Target, a DUF5655 domain-containing protein: MVIADYFKSIENLLSNSKLIADKTIDFKEFSRDEGMVTGRLLFFGGFTLNFMEYILIEQQRPKYRFNLSDSKAKLIFRYDNASHHKEIPTFPHHKHLGTQVKPSEEVGLEEVISEIEIMILTESNRQC

Starting nanobody, numbered sequentially along the chain: QVQLVESGGGLVQAGGSLRLACIASGRTISDLAMAWFRQAPGKEREFVAAISRLIGFTYYGESVKGRFTISRDNAKNTVYLQMNRLKPEDTAVYFCAAYDPTSEYRSLNDLFDFWGQGTQVTVSS

A model of the two together, with the target as the first chain:
Amino acid sequence: MVIADYFKSIENLLSNSKLIADKTIDFKEFSRDEGMVTGRLLFFGGFTLNFMEYILIEQQRPKYRFNLSDSKAKLIFRYDNASHHKEIPTFPHHKHLGTQVKPSEEVGLEEVISEIEIMILTESNRQC
Amino acid sequence: QVQLVESGGGLVQAGGSLRLACIASGRTISDLAMAWFRQAPGKEREFVAAISRLIGFTYYGESVKGRFTISRDNAKNTVYLQMNRLKPEDTAVYFCAAYDPTSEYRSLNDLFDFWGQGTQVTVSS
């Protein structure tokens, strides 16, 4: 796989998600095997995902961040692999829930979108 | 086109356990967000539990949290609802539902695209 194949997979993912109302995506190819994706996704229900991934093909991603906020810009969750929380068993991978930092497996954009989807789909205060 | 078939319902005494199964066909279950809903006579349909597609984040309604567990078995293309410490108020028809982000099909009832026919759970006191 090369970075262009990864970028195509992201384009396909985003075009297939029915719950994304608007998107702004930037792909930067640094080499055949290195690039970055950044973006903003607006979901139905007023949730906004701001994200970045730095990608090295055949290697663990050096850096990622996924920030979900509500319609009032309140942080709902963040996934990242910043080096600040060495106490977490999954270091450097962690999840922020408000002010709490919790263990997390490494996640990609599609996994984060799947979490947002289920949050929207299961909103118990949604009236049919 | 996805078909969902529930099974495992029945009559059980309060404090007992049941495991519901929902077998999917037409799509690989890990590509679907799956949920259980329930409806008692004369009441609105209530969210019970959900599991996201791919890695399987789980969510529960407040009335069942700590007692019910949703899970899936990709090899059997099946999602399960393990129901423990059942109470008479858990009596309802239980429905399996699926969301497919790539499908243009849409149920008239909500954002979930596909629904099973339901299975009855009756909890006696």

All structures and binding effects described here were predicted by computation, not measured.

## Trial 1: Ile51Phe and Ile55Leu

With Ile51Phe and Ile55Leu present in CDR2, the binder's hold on the target was predicted to loosen sharply. Ile51 had only grazed the target's Ile118, while Ile55 had rested against its Glu111. The variant could not be placed reliably, leaving no new contacts to inspect. A bulky ring at 51 may have distorted the loop, but the two swaps could not be separated, and the starting design remained the running best.

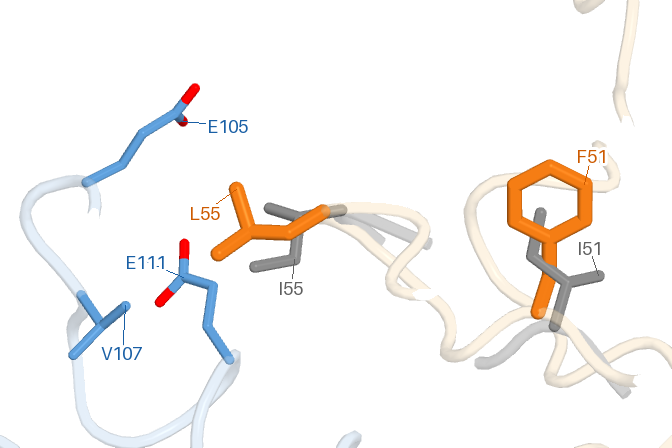
Ile51Phe and Ile55Leu near the target's Glu105, Val107 and Glu111, with old side chains in gray, new ones in orange and target residues in blue. Here and below, any dashes link polar atoms that lie close in one sampled model; the text counts only contacts that most of the models share.

## Trial 2: Tyr59Glu and Tyr99His

The Tyr59Glu and Tyr99His variant was predicted to bind the target better, and both swaps were carried forward. In CDR2, Glu59 kept the tyrosine's contact with the target's Ile118 and exchanged Met119 for Thr122. In CDR3, the smaller His99 still lay against the target's Leu19 and Leu121 but no longer reached Lys18 or Glu117.

The binder's Asp100 and Ser103 lost hydrogen bonds to the target's Lys18, while Pro101 gained a backbone-to-backbone bond with it and Glu104 moved against it. Shedding two large rings may have let the loops settle differently, though neither swap could be credited alone.

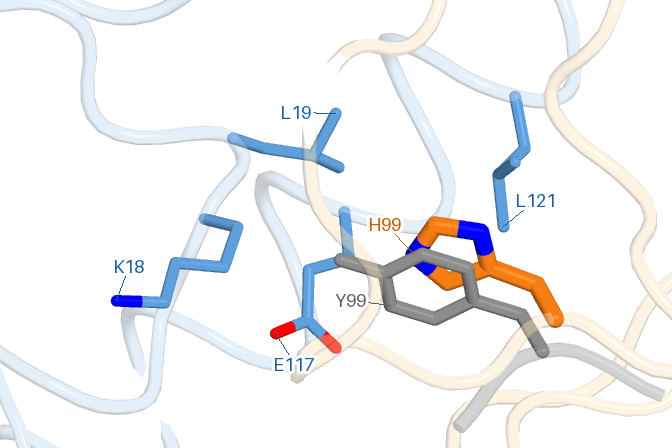
Tyr99His beside the target's Lys18, Leu19, Glu117 and Leu121.

## Trial 3: Phe57Leu and Ser103Asp

Phe57Leu with Ser103Asp amounted to a large downgrade in predicted binding. Phe57 in CDR2 had leaned on the target's Glu115, and Ser103 in CDR3 had only brushed its Lys18. An aspartate near a lysine might look attractive, yet no dependable complex emerged. Losing the broad aromatic face at 57 was one possible cause.

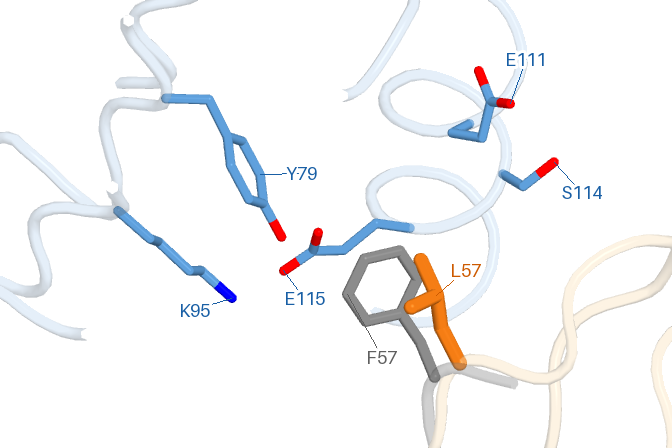
Phe57Leu with the target's Tyr79, Glu111, Ser114 and Glu115.

## Trial 4: Leu54Thr

Following Leu54Thr, predicted binding to the target was greatly reduced. This CDR2 leucine had covered Glu110, Glu111 and Ser114 on a target helix, with a backbone hydrogen bond to Ser114. Threonine also hydrogen-bonded to Ser114 but fell short of Glu111, and the binder's Arg53 lost its packing against Ser114. Even charged residues offer nonpolar carbon along their side chains, and leucine probably covered that surface better.

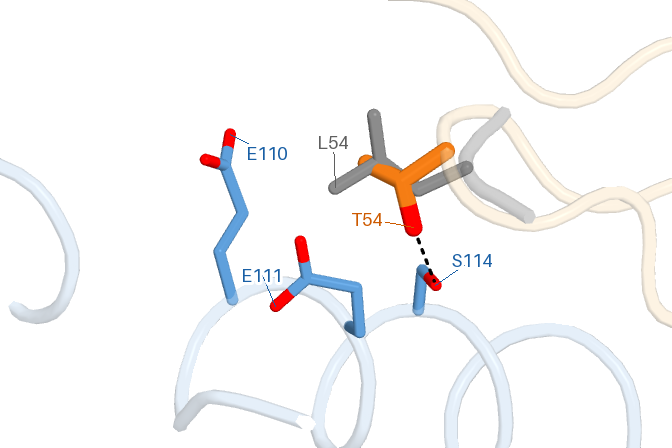
Leu54Thr facing the target's Glu110, Glu111 and Ser114.

## Trial 5: Ile51Phe and Leu111Tyr

The modelled complex bearing Ile51Phe and Leu111Tyr was likely far looser than with the running best. Phe51 made no consistent contact with the target. In CDR3, Leu111 had touched the target's Leu121, whereas Tyr111 also reached Ile118 and hydrogen-bonded to Glu117.

However, the binder shifted, and its Arg53 lost the salt bridge to the target's Glu117. The new contacts apparently did not pay for that disturbance, which either enlarged side chain could have caused.

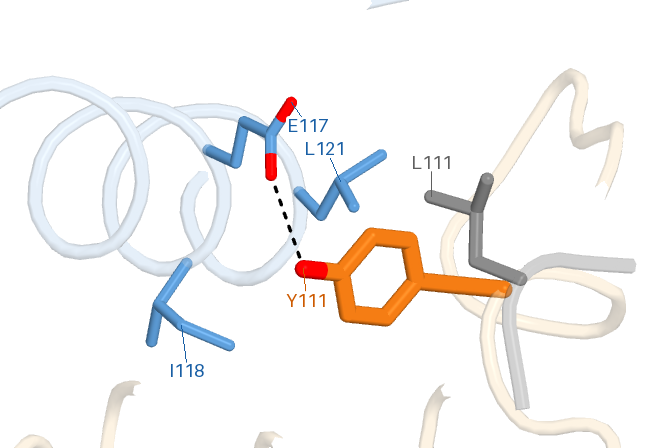
Leu111Tyr with the target's Glu117, Ile118 and Leu121, the old binder laid onto the new pose.

## Trial 6: Arg53Asn and Phe57Asn

With Arg53Asn and Phe57Asn, the binder's predicted grip weakened drastically. Arg53 in CDR2 had formed salt bridges with the target's Glu110 and Glu117, and Phe57 had lain against its Glu115. No trustworthy pose was found for the variant. Short, neutral asparagine can neither span two carboxylates nor offer a broad nonpolar face, so both swaps plausibly contributed.

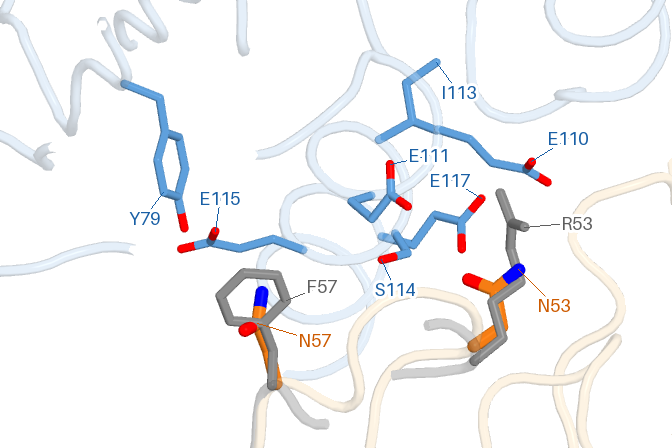
Arg53Asn and Phe57Asn, laid onto the earlier pose, near the target's Tyr79, Glu110, Glu115 and Glu117.

## Trial 7: Leu54Lys and Glu104Thr

Once Leu54Lys and Glu104Thr were in place, the hold on the target was expected to slacken considerably. Lysine might have seemed suited to the target's acidic helix, but it only skimmed Glu110 and gave up leucine's contacts with Glu111 and Ser114. In CDR3, Glu104 had formed a salt bridge with the target's Lys18, while Thr104 found no lasting partner. Either loss could have accounted for the result.

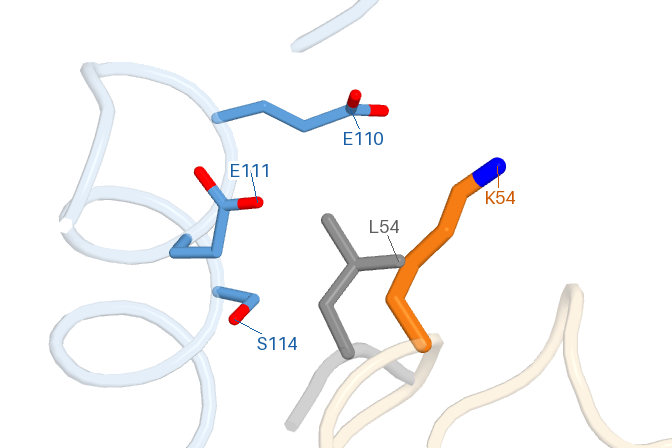
Leu54Lys beside the target's Glu110, Glu111 and Ser114.

## Trial 8: Thr102Val

The Thr102Val variant bound the target worse in the prediction. Both side chains at this CDR3 position sat against the target's Asn16. Elsewhere, the binder's Glu59 gained a salt bridge with the target's Arg126, and Leu54 lost its packing on Ser114. Valine has nearly threonine's shape but no hydroxyl, which may matter beside a polar residue, although the contacts gave no clear explanation.

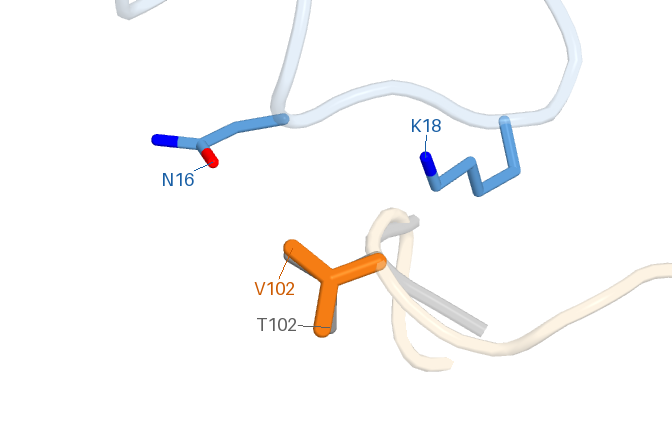
Thr102Val near the target's Asn16 and Lys18.

## Trial 9: Ile51Ala and Ile55Phe

Ile51Ala with Ile55Phe was a step down for computed binding. Ala51, like isoleucine, scarcely met the target's Ile118, while Phe55 added Glu110 to the existing contact with Glu111. Next door, the binder's Leu54 lost packing on the target's Glu111 and Ser114, and Arg53 lost packing on Ser114. The ring may have crowded its neighbors, or alanine may have left the loop less well supported.

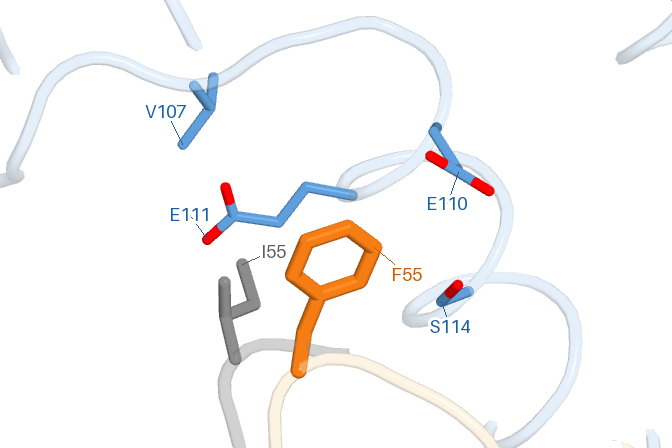
Ile55Phe with the target's Val107, Glu110, Glu111 and Ser114.

## Trial 10: Arg53Leu and Ile55Pro

After Arg53Leu and Ile55Pro, predicted binding fell steeply, and the variant had no convincing position on the target. Leucine could not replace Arg53's salt bridges with the target's Glu110 and Glu117. Proline, taking over from an isoleucine that had touched the target's Glu111, would also have constrained the CDR2 backbone. As in trial 6, arginine was a likely part of the story but was not changed alone.

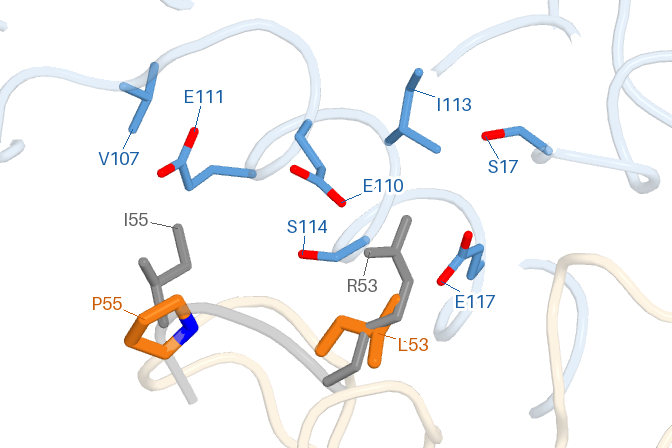
Arg53Leu and Ile55Pro, laid onto the earlier pose, near the target's Glu110, Glu111, Ser114 and Glu117.

## Trial 11: Tyr105Phe and Phe112Val

The modelled complex with Tyr105Phe and Phe112Val, both in CDR3, was likely tighter than with the running best, so both swaps were kept. Tyr105 had made no stable contact, but Phe105 nestled against the target's Leu19 and Phe44. Phe112 had rested on the target's Leu121 and Asn125, whereas Val112 hardly reached Leu121.

The binder's Pro101, Leu108 and Leu111 gained contacts with the target's Glu117, Gly45 and Ile120, respectively, although His99 lost its contact with Leu121. Removing the hydroxyl may have let the ring enter a nonpolar patch, while the smaller valine may have given the loop room to follow.

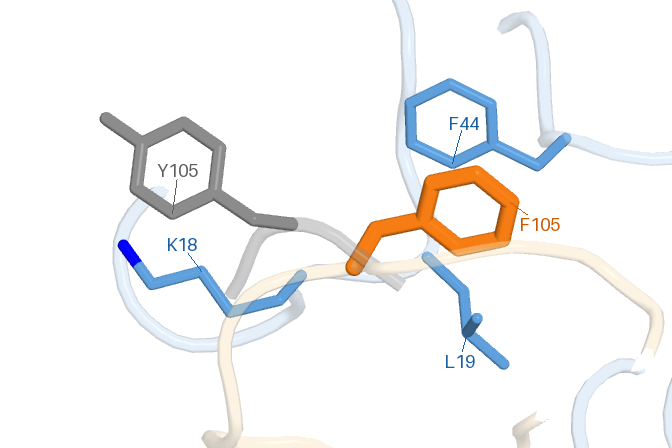
Tyr105Phe beside the target's Lys18, Leu19 and Phe44.

## Trial 12: Pro101His

The predicted grip of the Pro101His variant tightened, making it the running best. Like proline, this CDR3 histidine touched the target's Glu117 and formed a backbone-to-backbone hydrogen bond with Lys18. Farther away, the binder's Phe57 left the target's Ile118 and picked up Tyr79 and Glu111. A polar ring may suit the nearby glutamate, or the backbone may have relaxed without proline, but the unchanged local contacts did not settle the cause.

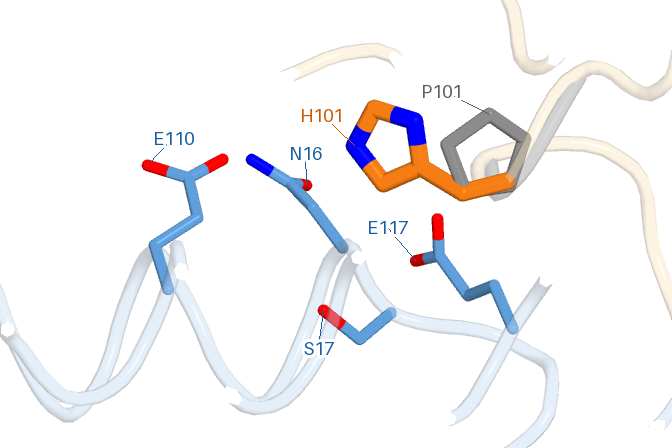
Pro101His among the target's Asn16, Ser17, Glu110 and Glu117.

## Trial 13: Val112Arg

With Val112Arg present, the binder's hold was predicted to loosen greatly. Valine by then made no regular contact with the target, and arginine added a hydrogen bond to its Ser124. Despite a few other gains, the binder's His99 lost the target's Leu19, Leu108 lost Gly45 and Phe57 lost Glu111. A long, charged side chain here probably disturbed CDR3's packing more than one hydrogen bond could repay.

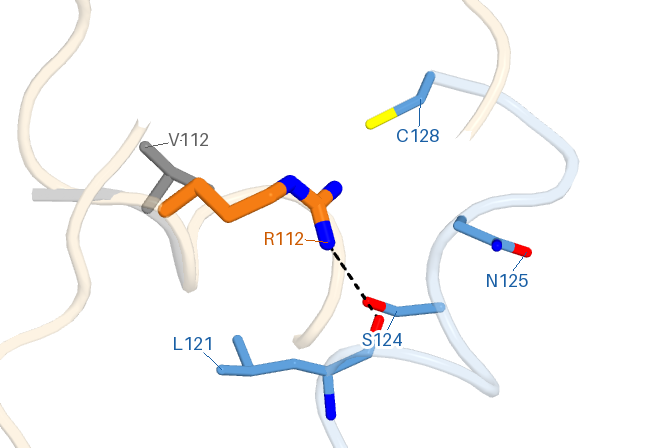
Val112Arg near the target's Leu121, Ser124, Asn125 and Cys128.

## Trial 14: Leu111Phe

The Leu111Phe variant was expected to bind the target less well. Leucine had fitted against the target's Ile120, Leu121 and Ser124, and phenylalanine kept the first two while exchanging Ser124 for Leu19. The binder's His99 lost its own contact with Leu19, and His101 lost both its backbone bond to Lys18 and its contact with Glu117. The ring seemed to displace its neighbors, in keeping with the shift seen when tyrosine occupied this position in trial 5.

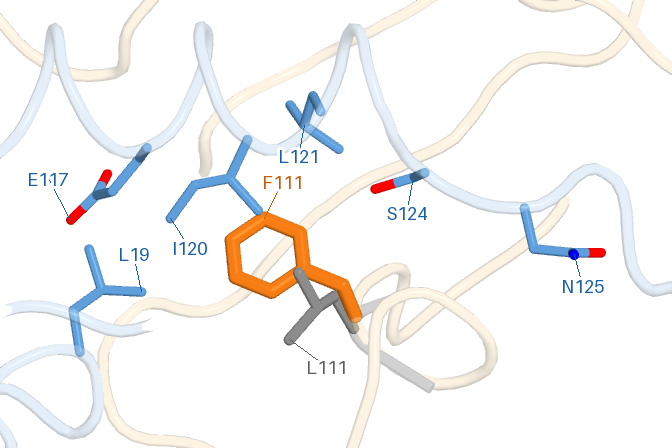
Leu111Phe with the target's Leu19, Ile120, Leu121 and Ser124.

## Trial 15: His99Lys

His99Lys was a severe downgrade to predicted binding. Histidine had lain against the target's Leu19 and Leu121, and with lysine no reliable complex was obtained. Both tyrosine and histidine had offered those leucines a flat ring that could stay uncharged. A flexible, positively charged chain was probably costly to bury there.

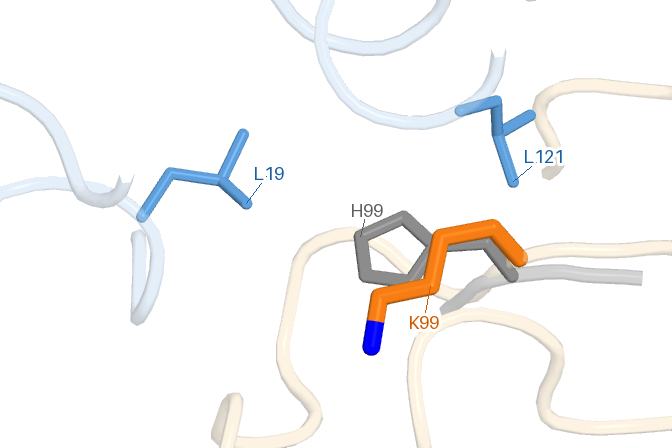
His99Lys beside the target's Leu19 and Leu121.

## Trial 16: His99Asp and Asn109Gly

Following His99Asp and Asn109Gly, computed binding was much reduced. The binder adopted a different pose, in which Asp99 formed a salt bridge with the target's Lys63 instead of covering Leu19 and Leu121. In CDR3, Asn109 had lightly touched the target's Asn125 and Gln127, while Gly109 just brushed Arg65. The result fitted the idea that charge at 99 suits the original site poorly, though glycine's flexibility may also have contributed.

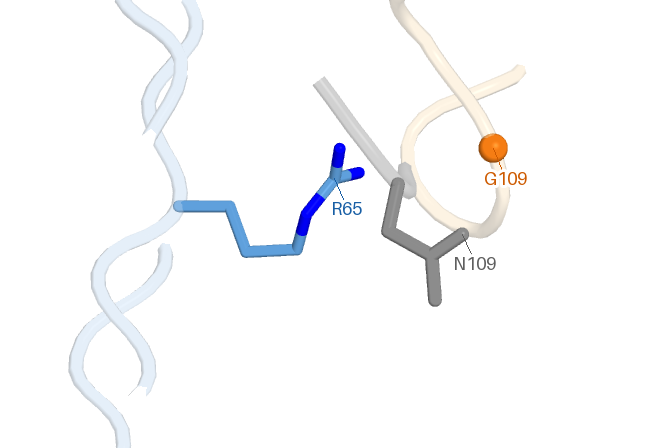
Asn109Gly near the target's Arg65, the old binder laid onto the new pose.

## What the predictions favored

The best design came from trial 12 and carried Tyr59Glu, Tyr99His, Pro101His, Tyr105Phe and Phe112Val. It had a confidently modelled interface and was predicted to bind far better than the starting nanobody.

Final sequence: QVQLVESGGGLVQAGGSLRLACIASGRTISDLAMAWFRQAPGKEREFVAAISRLIGFTEYGESVKGRFTISRDNAKNTVYLQMNRLKPEDTAVYFCAAHDHTSEFRSLNDLVDFWGQGTQVTVSS

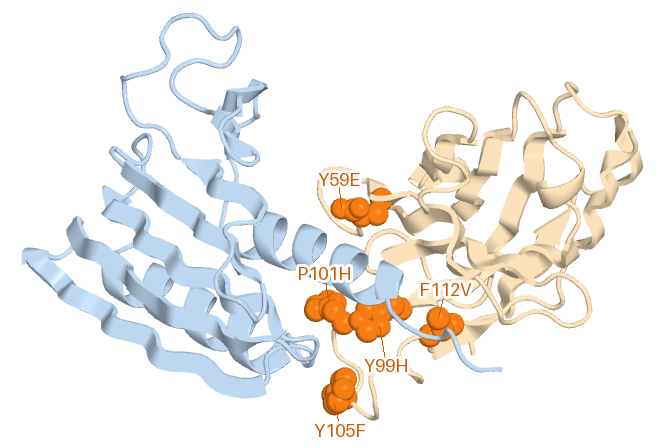
The final complex, with the target in pale blue, the binder in pale orange and the side chains that differ from the start as orange spheres.

Along the target's helix, the predictions favored a long positive side chain, Arg53, bridging Glu110 and Glu117, with nonpolar packing from Leu54, Ile55 and Phe57. The binder's Phe47, Ala50, Ser52 and Glu59 covered the stretch around the target's Ile118 and Thr122, although Glu59 sat close to the like-charged Glu115.

In CDR3, they favored a compact ring at 99, phenylalanine at 105 and leucines at 108 and 111, together covering the target's Leu19, Phe44, Ile120 and Leu121. The target's Lys18 was held by His101's backbone and an acidic side chain at 104. Threonine was preferred to valine at 102, and valine to arginine at 112.

The predictions argued against charge at 99, aromatic bulk at 111 and polar replacements for Leu54. Changes at 51, 53, 55 and 57 also fared poorly, though each was tested only in a pair. Above all, they disfavored gaining a new contact at the expense of the neighboring residues' fit.